Researcher: The target is a DUF3783 domain-containing protein from Eubacteriales.

Target sequence: MKPTILLFNFTDKTRYNSVIKAILPLKIKIKKVDREDYLQPIGYLAGKKDIDPAVEKYEGPELADEMLLISDLTDMKLNQLLLSLKKSSVRIKLKAVLTQNNEKWNPIQLYEELIKEHEALNK

Starting minibinder sequence: NLPTPEEAIERGKTESPENYLVAVERMIELAKKRGKDDLADYLESFLKRLSEADLENPAFAEAVDKHLRKVLAEIES

Predicted complex (target, then binder):
């Protein structure tokens, strides 16, 4: 599988530009996920062929926060990514790595889990 | 008469940043010709992201210019 970063809730071009600019040296594929696909399994969105797509399109509200999903990066590339974002002052509150445990979640479910984790850590 | 990747990058800097999109298209063709399929695949994804970005932002355009020159050197190496 090819290293890929999936972006959610990045319709704001200023924020979108900032992410692209921050990660240029890494030459990593970026996929901008449209809101209508927020019922799709995130493993499917990341390109895993053994995960079936959902048929229903999402018609609910956009996420309240930016969210970034990291797929198939080595530990070295992951560290480089996080450092590049930090150096560029690109703060994305919600970040996750694709795993076997979460790959069948959709972006809405992922978002809710990440919000729970974020709030628990910031007590 | 289609510009070379170098000419398109230069036009992106001196004329209009929309020329960076042309530069990427020319670089995809060159990367495929050189058998650098991973770079071509990356550049196809990058072209789509650039088409969705605000190329009129000067700091962003400058970063894109520097990036494309580095990738072009990699294609040609």
């Amino acid at each position: 599988m090819k290293p890929t970063i999936l972006l959610f809730n990045f319709t704001d071009k200023t924020r979108y530009n900032s992410v692209i600019k921050a990660i240029l040296p890494l030459k990593i594929k970026i996929k901008k996920v449209d809101r209508e696909d927020y019922l799709q399994p995130i493993g499917y969105l990341a390109g895993k062929k053994d995960i079936d797509p959902a048929v229903e399109k999402y018609e609910g509200p956009e996420l309240a926060d930016e969210m970034l999903l990291i797929s198939d990066l080595t530990d070295m590339k992951l560290n480089q990514l996080l450092l590049s974002l930090k150096k560029s002052s690109v703060r994305i509150k919600l970040k996750a790595v694709l795993t076997q445990n979460n790959e069948k979640w959709n972006p809405i479910q992922l978002y809710e889990e990440l919000i729970k984790e974020h709030e628990a850590l910031n007590k | 008469n289609l510009p070379t990747p170098e000419e398109a990058i230069e036009r992106g800097k001196t004329e209009s940043p929309e020329n960076y999109l042309v530069a990427v298209e020319r670089m995809i063709e060159l990367a495929k010709k050189r058998g650098k399929d991973d770079l071509a695949d990356y550049l196809e994804s990058f072209l789509k992201r650039l088409s969705e970005a605000d190329l009129e932002n000067p700091a962003f355009a400058e970063a894109v210019d520097k990036h494309l020159r580095k990738v072009l050197a990699e294609i040609e190496s």

Modeller: All structures and binding effects discussed here are computed predictions, not measurements.

Researcher: The first round changes A to F at position 63, in the binder's helix 4, where alanine rests against target K21. What happens?

Modeller: Predicted affinity is much lower. The ring reaches target K21, L24 and P25, but binder Y42 shifts from target I28 to L24, and binder D41 loses its salt bridge to target K29. The added bulk may push the rest of the interface out of place.

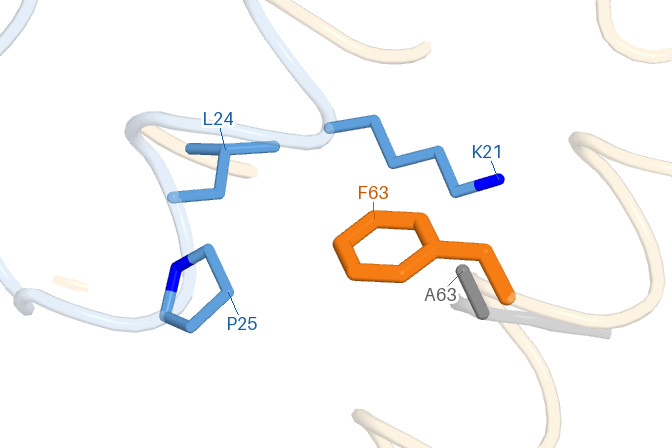
A to F at position 63 near target K21, L24 and P25, with the old side chain gray, the new one orange and target residues blue. Only one of the repeated predictions is pictured each time, with dashes for its possible hydrogen bonds; the text counts only contacts that most of the models share.

Researcher: What about R to F at position 49, in helix 3? The arginine lies against target Y16 and I30, hydrogen bonding to Y16 and the I30 backbone.

Modeller: That is predicted to be beneficial and becomes the baseline. F49 touches target I20 and I30, and its backbone hydrogen bonds to Y16. Binder E52 and A53 gain contacts with target K32 and Y16, respectively. An uncharged side chain probably suits this hydrophobic patch on a lysine-rich surface better than arginine.

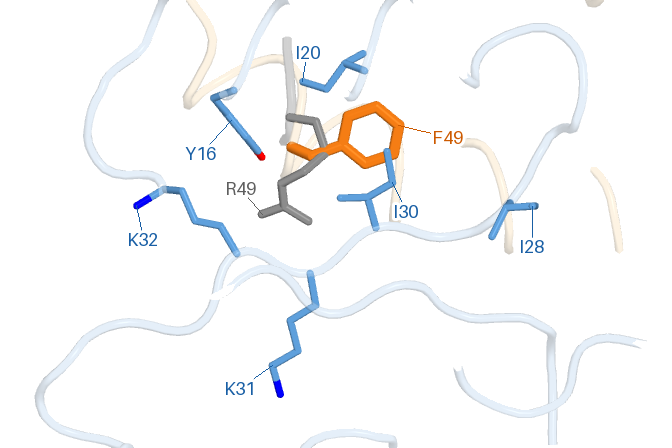
R to F at position 49, with target Y16, I20, I30 and K32.

Researcher: Binder F60, in helix 4, sits against target N17, I20 and K21. How does F to Y at position 60 fare?

Modeller: It is far less likely to bind, by the model. No reliable complex emerges, so there are no new contacts to read. The added hydroxyl may lack room or a hydrogen-bonding partner.

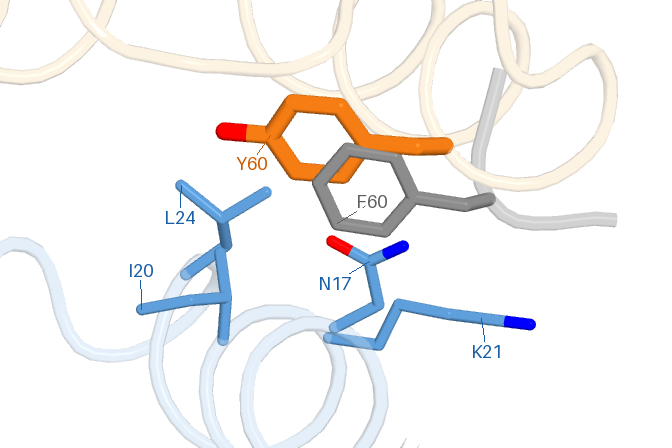
F to Y at position 60, with target N17, I20, K21 and L24.

Researcher: And F to Y at position 46, where the helix 3 ring touches target L24?

Modeller: The substitution is expected to reduce affinity sharply. The binder has no dependable placement, perhaps because burying a polar hydroxyl beside a leucine is costly.

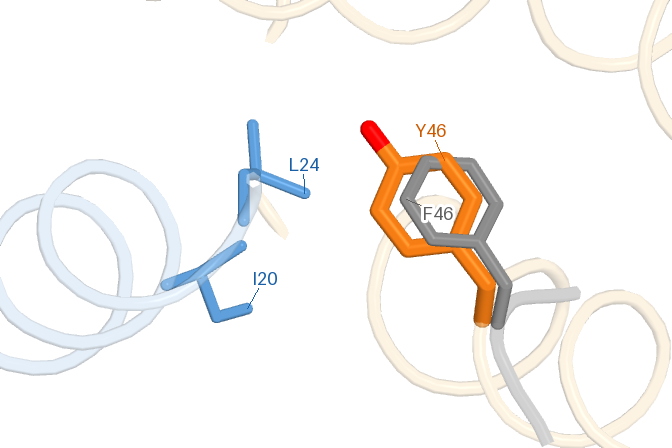
F to Y at position 46, beside target I20 and L24.

Researcher: Next is D to I at position 54. This loop aspartate contacts target K13, and its backbone hydrogen bonds to target N17.

Modeller: The variant is expected to be a much weaker binder, and its bound arrangement is uncertain. Isoleucine removes a negative charge beside a lysine, and its branched shape might also distort the loop.

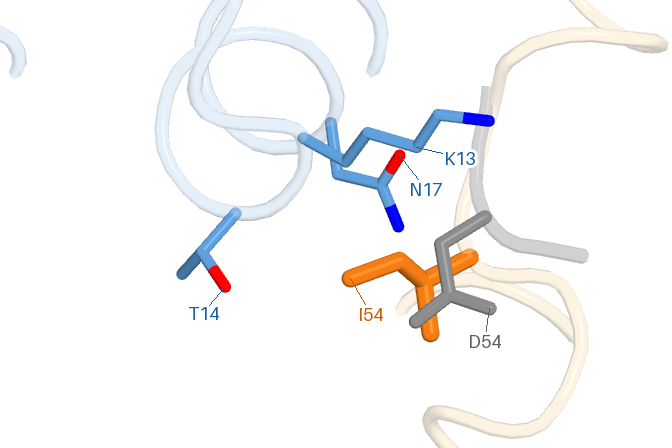
D to I at position 54, near target K13, T14 and N17.

Researcher: What does F to L at position 60 do, replacing the ring that meets target N17, I20 and K21?

Modeller: It is predicted to be strongly deleterious. Leucine keeps N17 and K21 but misses I20. Other losses include the salt bridge from binder D41 to target K29 and the hydrogen bond from binder F49 to target Y16. Hydrophobicity alone seems insufficient without the ring's reach.

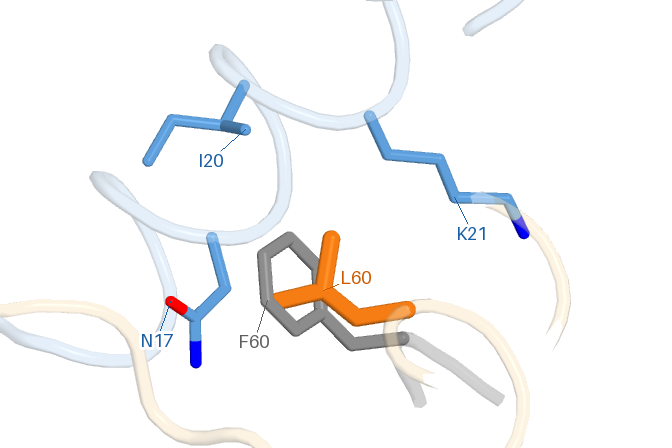
F to L at position 60, with target N17, I20 and K21.

Researcher: Binder V71, in helix 4, only grazes target K27. What comes of V to P at position 71?

Modeller: Predicted affinity is far lower, with no trustworthy bound structure. Proline lacks the backbone amide hydrogen that a helix relies on, so the damage probably comes through the binder's own fold.

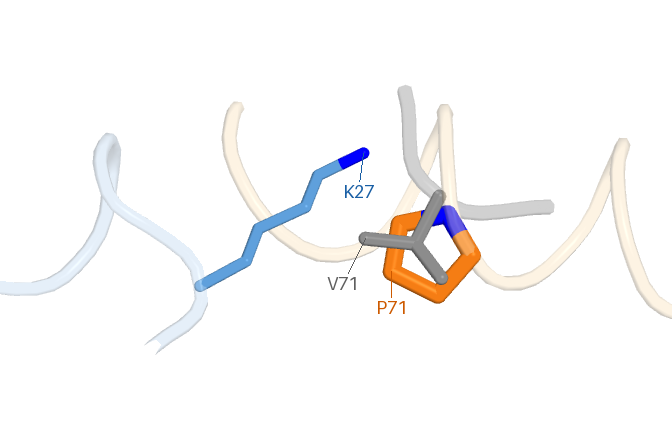
V to P at position 71, near target K27.

Researcher: This round changes S to D at position 45, in helix 3. The serine touches target K29 and hydrogen bonds to the backbone of target I30.

Modeller: That is expected to reduce affinity. Aspartate stays against K29 and forms a salt bridge with target K2, but the I30 hydrogen bond disappears. Binder D38 and D41 also lose their bridges to target K2 and K29, although binder D54 gains one to target K13. The new charge appears to compete with its neighbours for the same lysines.

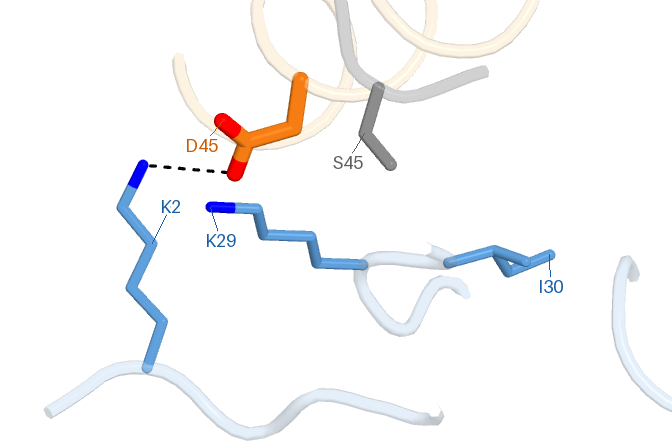
S to D at position 45, with target K2, K29 and I30.

Researcher: Also in helix 3, binder Y42 lies along target K27 and I28. How about Y to I at position 42?

Modeller: By the model, this design is much less likely to bind. It finds no convincing fit, possibly because a shorter, branched side chain cannot cover the surface that the ring spans.

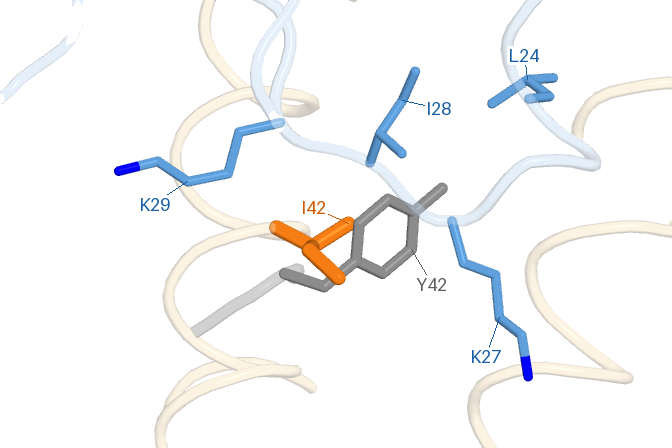
Y to I at position 42, near target L24, K27, I28 and K29.

Researcher: What about N to Y at position 19, in the binder's helix 2? The asparagine has no consistent contact with the target.

Modeller: It is predicted to be roughly neutral, so the baseline keeps asparagine. Tyrosine makes no lasting contact either. Despite some shifts elsewhere, the position seems too remote from the interface to matter much.

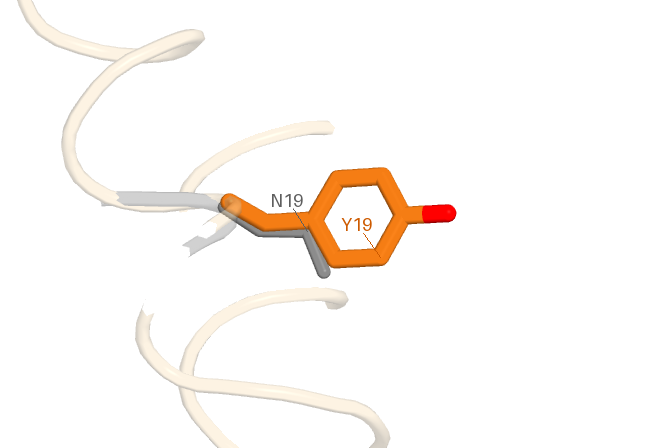
N to Y at position 19, with no target residue close enough to be drawn.

Researcher: Binder N57, in a loop, just brushes target N17. What follows from N to D at position 57?

Modeller: The substitution is expected to enhance affinity, and it joins F49 in the baseline. Aspartate still only skims N17, while binder D41 regains close contact with target K29. The contacts do not clearly explain the gain, though added negative charge may complement the target's lysines at a distance.

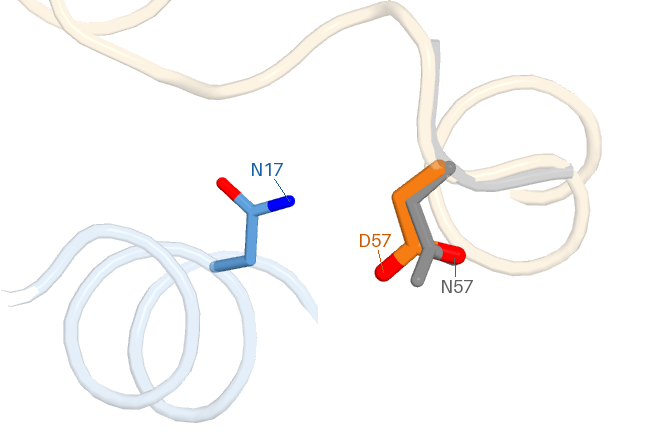
N to D at position 57, beside target N17.

Researcher: On this baseline, binder F60 touches target N17 and I20. How does F to L at position 60 fare here?

Modeller: Predicted affinity is again much lower. Leucine meets N17 and K21 without reaching I20, and binder D41, D54 and A63 lose their packing against target K29, K13 and K21, respectively. This supports the idea that the ring's fit against I20 helps seat the binder.

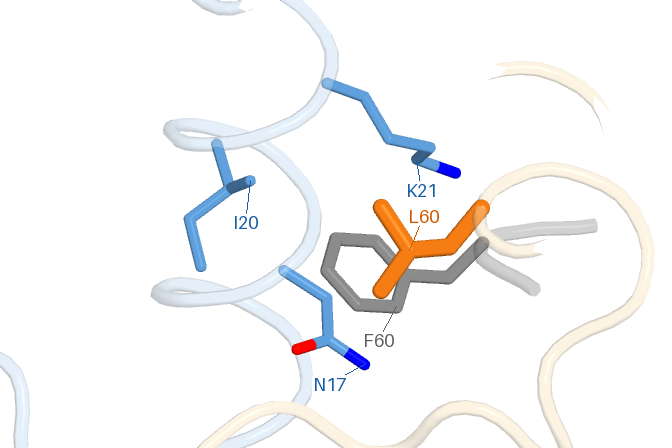
F to L at position 60, shown against target N17, I20 and K21.

Researcher: And Y to Q at position 42, replacing the tyrosine against target K27 and I28?

Modeller: That is predicted to be highly deleterious, leaving no well-defined complex. Neither polar glutamine nor hydrophobic isoleucine stands in for tyrosine, which suggests that its broad, flat shape matters.

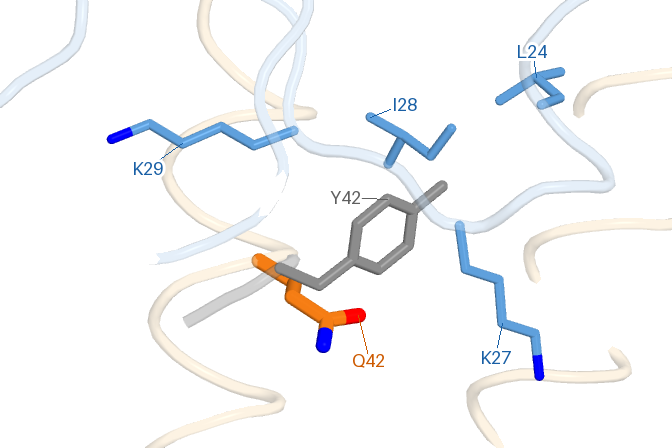
Y to Q at position 42, near target L24, K27, I28 and K29.

Researcher: The next substitution is A to Y at position 63, at the alanine touching target K21.

Modeller: This is expected to be a far weaker binder. Its placement is unresolved, but together with the phenylalanine result, it suggests too little room here for an aromatic ring.

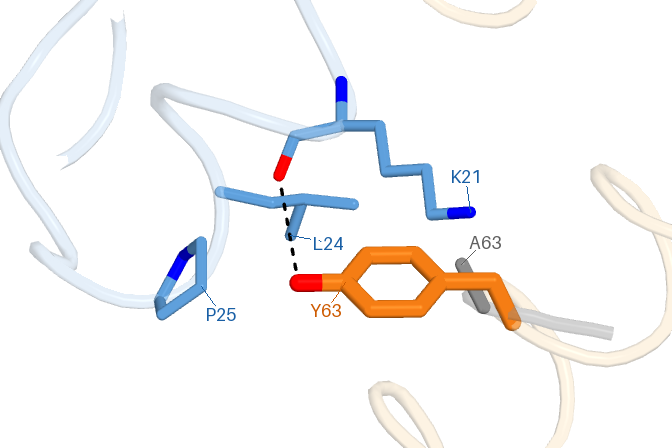
A to Y at position 63, with target K21, L24 and P25.

Researcher: What does F to S at position 60 do, where the ring contacts target N17 and I20?

Modeller: It is expected to reduce affinity greatly, and no credible binding geometry remains. Small, polar serine would presumably leave I20 uncovered. With tyrosine and leucine also disfavored, the site appears selective for both shape and nonpolar character.

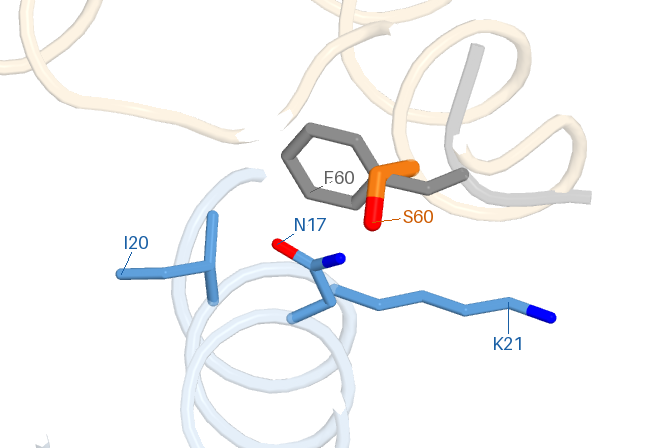
F to S at position 60, with target N17, I20 and K21.

Researcher: How about F to T at position 49? The phenylalanine touches target I20 and I30, with a backbone hydrogen bond to target Y16.

Modeller: Predicted affinity is higher, and threonine enters the baseline. It keeps the I20 contact and hydrogen bonds to the I30 backbone, while binder S45 gives up its own bond there. Binder L39 regains target K27, and D41 loses packing against target K29. Threonine may combine the useful features of its predecessors: it is uncharged and meets I20, like phenylalanine, yet bonds to the target's strand, like arginine.

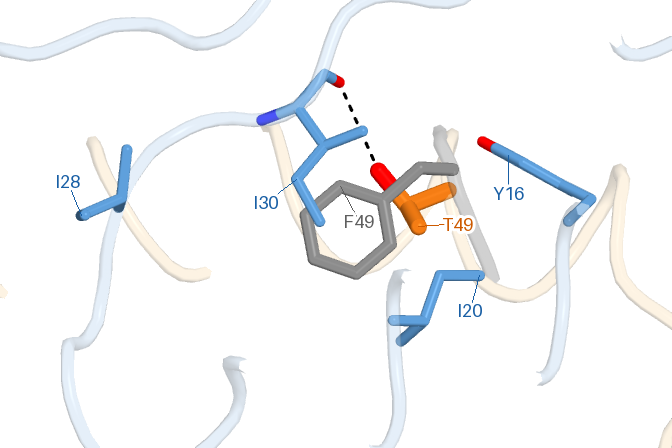
F to T at position 49, with target Y16, I20, I28 and I30.

Researcher: Which design is best overall?

Modeller: The one carrying R to T at position 49 and N to D at position 57. It is expected to be a much stronger binder than the start, and its interface is predicted with confidence.

Final sequence: NLPTPEEAIERGKTESPENYLVAVERMIELAKKRGKDDLADYLESFLKTLSEADLEDPAFAEAVDKHLRKVLAEIES

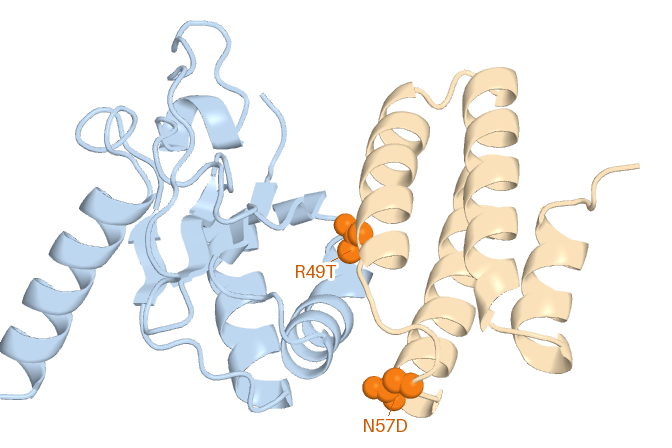
The whole final complex, with the target pale blue, the binder pale orange and the side chains that differ from the start as orange spheres.

Researcher: What does this target want from a binder?

Modeller: The predictions favor an aromatic centre on helices 3 and 4: Y42 against target K27 and I28, F46 against target L24, and F60 against target N17 and I20. Binder position 49 does best uncharged and touching target I20, with threonine, which also bonds to the I30 backbone, preferred among those tried. Small residues suit binder positions 45 and 63.

Around that centre, they favor acidic side chains facing the target's lysines. Binder D38, D41 and E74 form modelled salt bridges with target K2, K29 and K27, though no round tests them, and aspartate is preferred at loop positions 54 and 57. They argue against shrinking the rings at 42 or 60, adding hydroxyls at 46 or 60, placing an aromatic at 63, crowding another acid into 45, making 54 hydrophobic, or putting proline in helix 4.